Interviewer: How does a small helical binder cover a surface that mixes aromatic rings and nonpolar patches with charges of both signs? That is the problem posed by this site on a bacterial Pirin N-terminal domain-containing protein.

The target sequence is: MNTAATVFARAIVHRTRGAQHGPVTRLMSPGRLGRQLKPFVFLDWFDLDLSAGRQGFGLHPHSGIATFTWLLEGEAVYEDTTGAKGVLPAGGVEWMRAGKGVWHASEPTAASRRMTGFQLWLALPAELELAPAESMYLAPEHIPRQGPARVLLGGYGGLRSPIPSPVGVTYLAVSLKDGERWTFTPPAGHDVAWVALNAGSLRVAGEDAPLAAGEMAAFAETGAAIEFVAAGDAAFVLGSAPKHPHDLALGYYSVHSRAETLAAGEAEIERIGAELRAQGRL

The starting minibinder is: SEEENLREAVRKAMEEVGRDAPEEEIVRAAFRLILSGEVDMDPESMGFEELKRELKKIVEELR

Predicted starting complex, target first:
């Protein structure tokens, strides 16, 4: 009897190196790959060389989404219109449920020479698209680790991120040593899955060509497990979720499920923006 | 170039909403096109208010 289990390889259905504009690579946008991978609607990899005079990200708005930033290198001075401000150390995360509207900024500290990381946007459940803005900033020691994975959002291996995400996603930062095998088994109902590499090379079971640093791959919506093998030390982020059930309405750095809530959100962004201008902060 | 990409965003926005549409409608459409990736431009490459001002300037120039 052949005791080898037949494992259905979960096919890669899309590969991309994104669009690079200076120090920022957009791997996923709401008008393109984000339509397929929703609730994941946006993903940037940023790699800023601060010795070249590059400043951080000035005050800018969001509505209808949550943003999540994982800061791999550098420290950032942050502020947002929920009233939060402080310093986010390297390895830390910013969670920002914009809801109806929020403005936020981050600038590298004087000691930072480089700032690298990922910025992710999530489409919110429709009932939360106009909710009050909320934020949470965590230092790296508060991010759970199970085996090779840091649990950025959701749960993995019996651990949960302390971030109270209302979007039922799994978002992991994974580091594998050369030759290390790792199998990701999605939670039930997670038909959406993708990976984006920031270092090394990654073989995926059932695929001939490995993924390289700078690549993002989206998987077939089967909910099947995915087996990875690192070639050299590899680092990547992985997203997994149930499909967001709404079409996307796009606005000023904003995504809503309906034109009416987008209009309400853009009005809130303008209201807050007017307050900021009156204060001389814009 | 970045300027060429901004002009492309405004031209496409004018095609979408009408050349004679209110300036704010054209600018909003241009932001949407940039955000969606339909124009090869990263809006985070300049500040939000700066980008808005540049798009408004281009609308005036192309009318």
């Amino acid at each position: 009897m052949n005791t080898a289990a037949t494992v259905f390889a979960r096919a890669i259905v899309h590969r991309t190196r994104g669009a690079q504009h200076g120090p920022v690579t957009r791997l996923m946008s709401p008008g393109r790959l984000g339509r397929q991978l929703k609730p994941f609607v946006f993903l940037d990899w940023f790699d800023l060389d601060l010795s070249a005079g590059r400043q951080g990200f000035g005050l800018h708005p969001h509505s209808g989404i949550a943003t999540f930033t994982w800061l791999l290198e550098g420290e950032a001075v942050y502020e947002d219109t929920t009233g939060a401000k402080g310093v986010l150390p390297a390895g830390g995360v910013e969670w920002m449920r914009a809801g109806k509207g929020v403005w936020h900024a981050s600038e590298p500290t004087a000691a930072s020479r480089r700032m690298t990381g990922f910025q992710l946007w999530l489409a919110l459940p429709a009932e939360l698209e106009l909710a009050p803005a909320e934020s949470m900033y965590l230092a790296p020691e508060h991010i759970p680790r199970q085996g090779p994975a840091r649990v950025l959002l959701g749960g993995y291996g019996g651990l949960r991120s302390p971030i109270p995400s209302p979007v039922g996603v799994t978002y992991l930062a994974v580091s594998l040593k050369d030759g290390e095998r790792w199998t990701f088994t999605p939670p039930a109902g997670h038909d959406v899955a993708w990976v984006a590499l920031n270092a090394g090379s990654l073989r995926v079971a059932g695929e001939d060509a490995p993924l390289a640093a700078g690549e993002m791959a989206a998987f077939a919506e089967t909910g099947a497990a995915i087996e990875f093998v690192a070639a050299g030390d590899a680092a990547f982020v992985l997203g997994s979720a149930p499909k967001h059930p709404h079409d996307l309405a796009l606005g000023y750095y904003s995504v809503h499920s309906r034109a009416e809530t987008l209009a309400a959100g853009e009005a809130e962004i303008e209201r807050i923006g007017a307050e900021l201008r009156a204060q001389g902060r814009l | 170039s970045e300027e060429e990409n901004l002009r492309e965003a405004v031209r496409k926005a004018m095609e979408e909403v009408g050349r004679d549409a209110p300036e704010e409608e054209i600018v909003r459409a241009a932001f949407r096109l940039i955000l969606s990736g339909e124009v090869d431009m990263d809006p985070e490459s300049m500040g939000f208010e700066e980008l808005k001002r540049e798009l408004k300037k281009i609308v005036e120039e192309l009318r």

Designer: It has to shield the nonpolar parts from water while leaving charged groups solvated or paired. The structures and binding effects here are all predictions, and experiments might disagree. Each trial is compared with the parent sequence, the best design so far.

Interviewer: What does Leu51→Lys do in the binder's third helix?

Designer: It is expected to enhance affinity greatly, and it is kept. Both side chains only graze target Tyr253, and binder Ser36 loses a backbone hydrogen bond to target Ser29, so the contacts don't explain the gain.

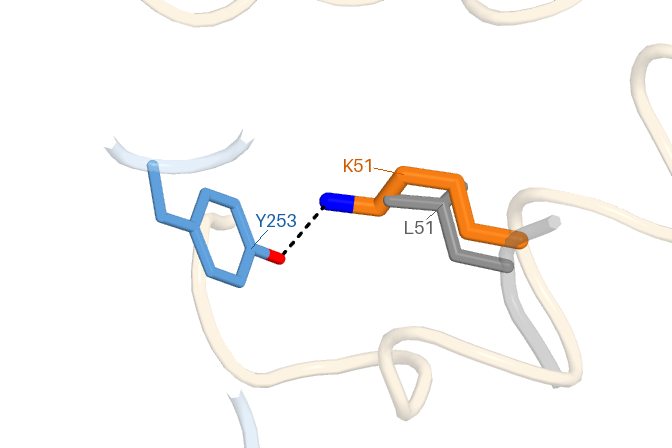
Leu51→Lys beside target Tyr253, with the old side chain gray, the new one orange and target residues blue. The close-ups each come from a single predicted structure, whose polar contacts are dashed; the discussion ignores those that don't recur across predictions.

Interviewer: And Glu44→Pro, in the loop before that helix?

Designer: That ranks higher and joins the parent sequence. The glutamate sits near target Asp44, another negative charge, whereas proline rests against target Val24. Relief of that repulsion probably helps, even though binder Asp42 loses its packing with target His21.

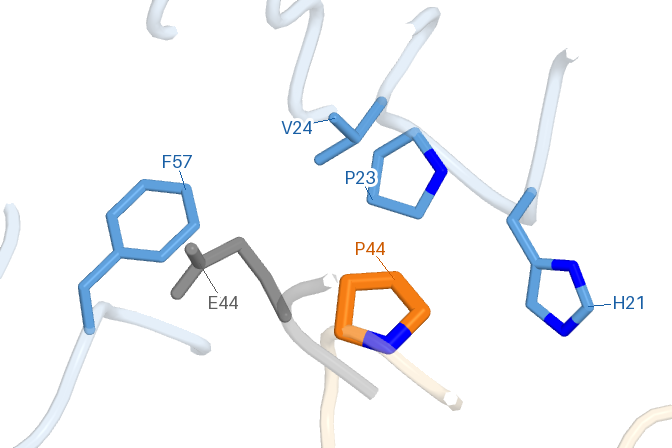
Glu44→Pro with target His21, Pro23, Val24 and Phe57.

Interviewer: What about Asn5→Arg in the first helix, with Asp42→Pro and Pro43→Asn in the loop?

Designer: Together they are expected to enhance affinity, and all three carry forward. The old residues only brush target His21. Now Arg5 and Asn43 both lie against it and hydrogen-bond to it, Asn43 through a backbone bond, while Pro42 stays peripheral. Closer engagement of the histidine may be the reason, but no single mutation can take the credit.

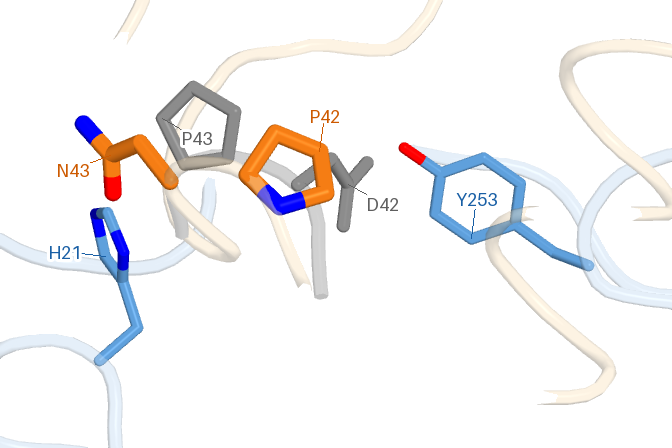
Pro43→Asn and Asp42→Pro with target His21 and Tyr253.

Interviewer: How does Pro44→Glu fare alongside Leu62→Ser in the third helix?

Designer: The pair ranks lower and is dropped. Position 62 makes no lasting contact with either side chain. Glu44 touches target Val24 and Phe57 but brings negative charge back beside target Asp44, and binder Glu2 and Asn43 lose hydrogen bonds to target His21. Repulsion fits both trials at position 44, though the serine could also contribute.

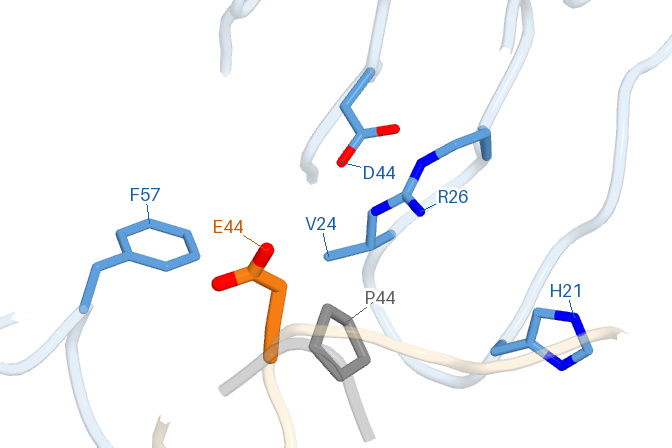
Pro44→Glu with target His21, Val24, Arg26, Asp44 and Phe57.

Interviewer: What happens with Arg32→Phe in the binder's second helix?

Designer: It is expected to reduce affinity sharply, so arginine stays. The ring keeps the contact with target Leu250 and adds target Gly31. However, binder Leu35 loses Leu250, and binder Ser36 loses its backbone-to-backbone hydrogen bond with Gly31. Despite some new contacts elsewhere, the rigid ring seems to unsettle its neighbors.

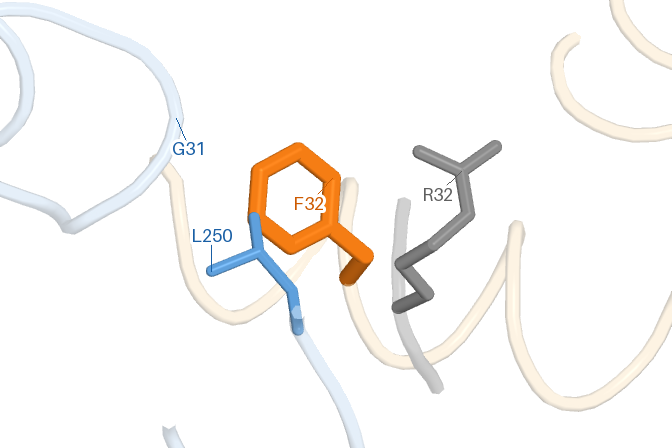
Binder Arg32→Phe with target Gly31 and Leu250.

Interviewer: And Phe48→Tyr, in the third helix?

Designer: This trial ranks lower, leaving the parent sequence unchanged. Phe48 nestles among target Pro61, Trp103, Tyr252 and Tyr253. Tyrosine adds a hydrogen bond to target Glu270, but both it and binder Phe31 lose their packing with Tyr253. The new bond apparently cannot repay the poorer aromatic fit.

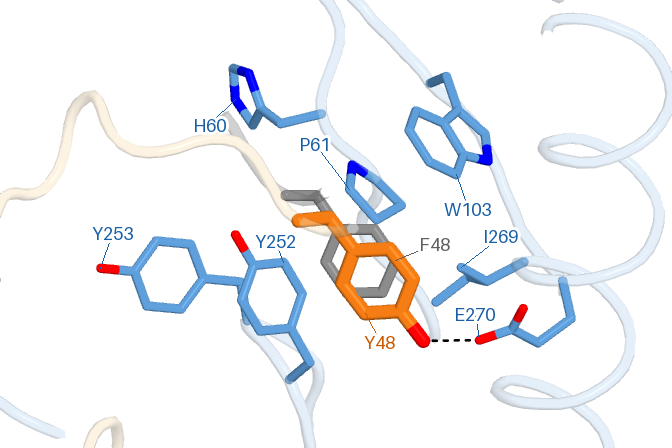
Phe48→Tyr with target residues including Pro61, Trp103, Tyr252, Tyr253 and Glu270.

Interviewer: Suppose Glu24→Arg and Arg32→Val, both in the second helix, come with Lys51→Trp?

Designer: That combination is expected to reduce affinity and is set aside. In the parent sequence, Lys51 by now hydrogen-bonds to target Tyr253, which tryptophan merely skims. Position 24 remains at the fringe of target Tyr252. Val32 touches target Leu250 and Gly251, yet binder Leu35 again loses Leu250. Either loss could matter, but the mutations cannot be separated.

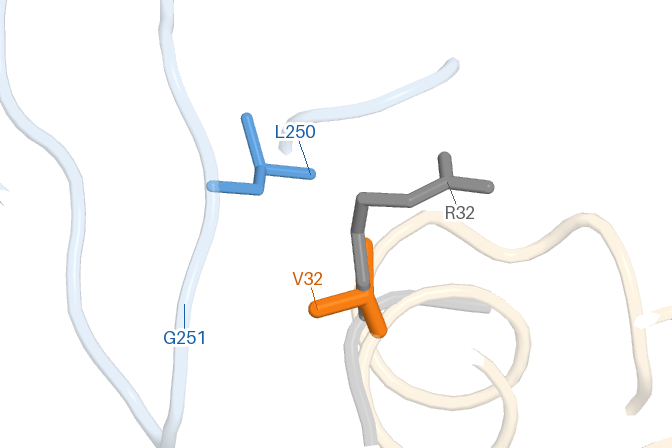
Binder Arg32→Val with target Leu250 and Gly251.

Interviewer: What of Arg5→His, Ile34→Met and Phe48→Trp?

Designer: They rank far lower, and none is kept. His5 gives up the arginine's hydrogen bond and packing with target His21. Position 34, in the second helix, has no persistent target contact before or after. Trp48 retains the phenylalanine's partners and adds target His60, so its contacts show no obvious fault. The weaker hold on His21 is one plausible cause.

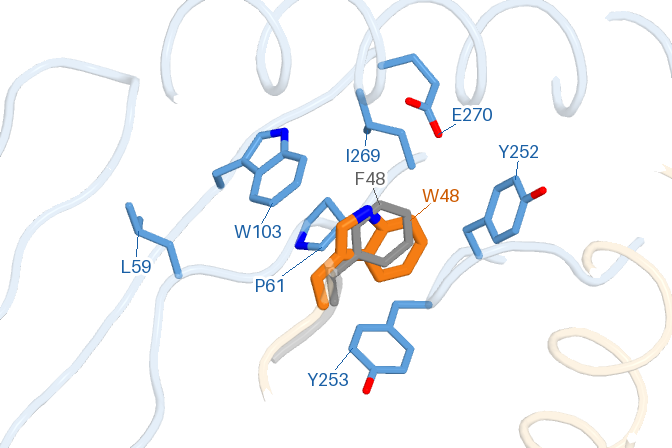
Phe48→Trp with target residues including Pro61, Trp103, Tyr252 and Tyr253.

Interviewer: How about Glu24→Ser and Phe31→Tyr in the second helix, plus Lys51→Gly?

Designer: These are expected to reduce affinity substantially, so the parent sequence stands. Ser24 hardly reaches target Tyr252, like the glutamate, and Tyr31 still lies against target Tyr252 and Tyr253. Glycine removes the lysine's hydrogen bond to Tyr253 and generally destabilizes helices, which may account for part of the drop.

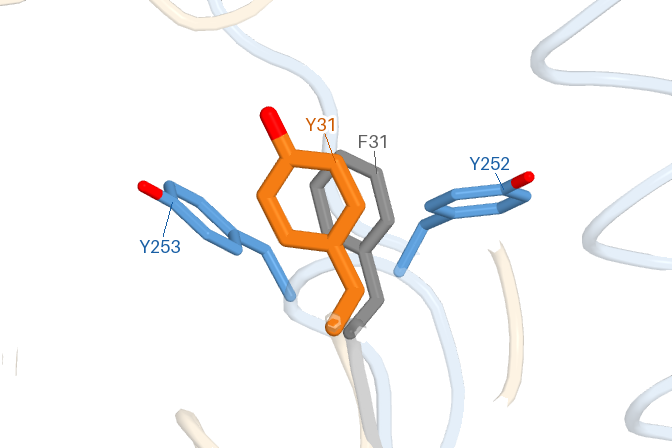
Phe31→Tyr with target Tyr252 and Tyr253.

Interviewer: What comes of Met41→Gly in the loop with Glu49→Asp in the third helix?

Designer: The design ranks higher and becomes the parent sequence. Glycine sheds the methionine's packing with target His21 and Arg26 but keeps the backbone hydrogen bond to His21. Asp49 preserves the salt bridge to target Arg277 while losing target Leu282. Other hydrogen bonds to His21 disappear, as binder Arg5 bonds to the backbone of target Gln20 and binder Asn43 settles against target Gly22 and Pro23. A more flexible loop may seat better, although neither mutation is tested alone.

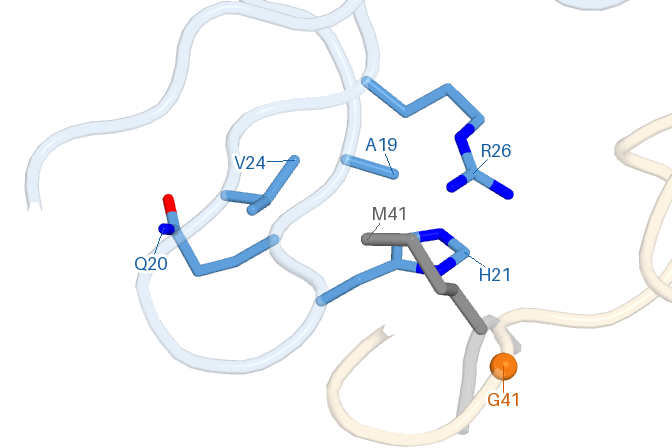
Met41→Gly with target Ala19, Gln20, His21, Val24 and Arg26.

Interviewer: And Arg28→Ile, in the second helix?

Designer: It ranks much lower and is discarded. Both residues lean on target Tyr252, but only arginine forms a salt bridge with target Glu266. Binder Glu24 gains a hydrogen bond to Tyr252 while coming close to the like charge of target Glu270. This acidic patch appears to favor a positive partner.

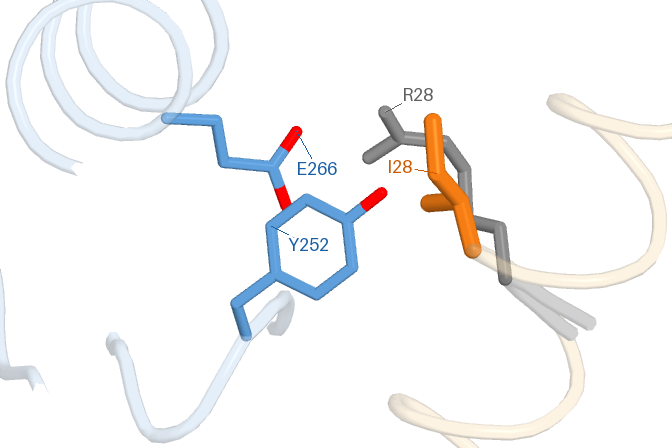
Arg28→Ile with target Tyr252 and Glu266.

Interviewer: What if Arg28→Val and Ser36→Thr, in that same helix, accompany Asp49→Val?

Designer: The set is expected to reduce affinity markedly and is not retained. Val28 touches target Tyr252 and Val49 touches target Leu282, but the salt bridges to target Glu266 and Arg277 vanish. Thr36 rests on target Gly31, trading the serine's backbone bond there for one to target Ser29. The missing charge pairs are a likely cause, consistent with Arg28→Ile.

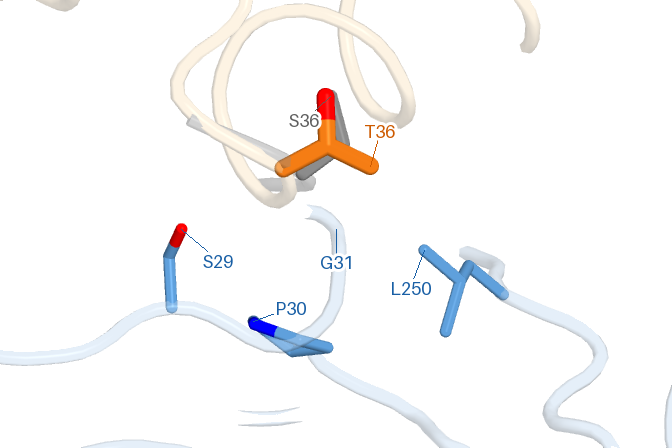
Ser36→Thr with target Ser29, Pro30, Gly31 and Leu250.

Interviewer: How does Phe31→Trp do?

Designer: It ranks far lower, so phenylalanine remains. Phe31 spans target Tyr252 and Tyr253, whereas tryptophan holds only Tyr252. The binder shifts on the target, gaining some contacts but pulling its Leu35 off target Pro30 and Phe42. The larger ring probably doesn't fit the original arrangement.

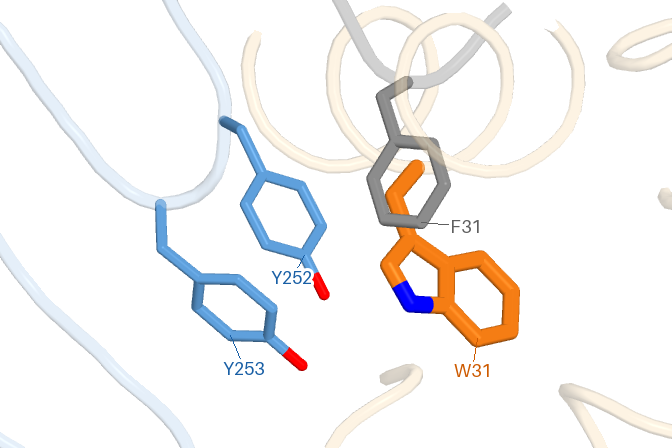
Phe31→Trp with target Tyr252 and Tyr253.

Interviewer: And Phe31→Tyr by itself?

Designer: That is expected to reduce affinity and is not adopted. Both target tyrosines stay in contact, so the contacts offer no explanation. One possibility is the cost of taking a hydroxyl out of water without giving it a partner.

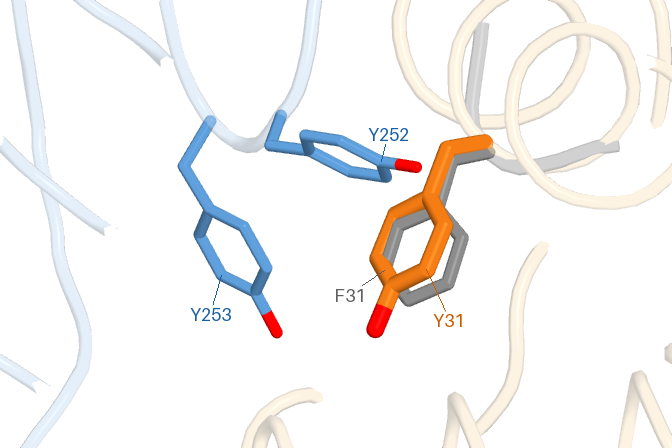
Phe31→Tyr as a single mutation, beside target Tyr252 and Tyr253.

Interviewer: Which design is best overall?

Designer: The one carrying Asn5→Arg, Met41→Gly, Asp42→Pro, Pro43→Asn, Glu44→Pro, Glu49→Asp and Leu51→Lys. It ranks far higher than the start, and its interface is predicted with confidence.

Its sequence is: SEEERLREAVRKAMEEVGRDAPEEEIVRAAFRLILSGEVDGPNPSMGFDEKKRELKKIVEELR

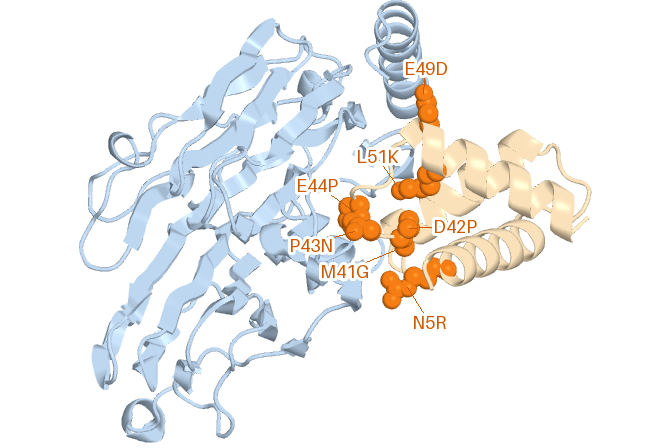
The final complex, with the target pale blue, the binder pale orange and side chains that differ from the start as orange spheres.

Interviewer: So what does this target want from a binder?

Designer: The predictions favor a closely fitted nonpolar center: phenylalanines at binder positions 31 and 48 against target Tyr252 and Tyr253, with binder Leu35 on target Pro30, Phe42, Trp121 and Leu250. Around it they favor complementary charges, with binder Arg28, Asp49 and Lys52 paired to target Glu266, Arg277 and Glu270, respectively. Long, flexible basic side chains also suit binder positions 32, against target Leu250, and 51, bonded to target Tyr253.

In the binder's loop, the favored combination has Gly41, Asn43 and Pro44 following the target from His21 to Val24, with Arg5 of the first helix reaching target Gln20. The predictions argue against an acid at binder position 44, nonpolar replacements for its Arg28 or Arg32, and larger or hydroxyl-bearing rings at 31 and 48, though tryptophan at 48 appears only alongside other mutations.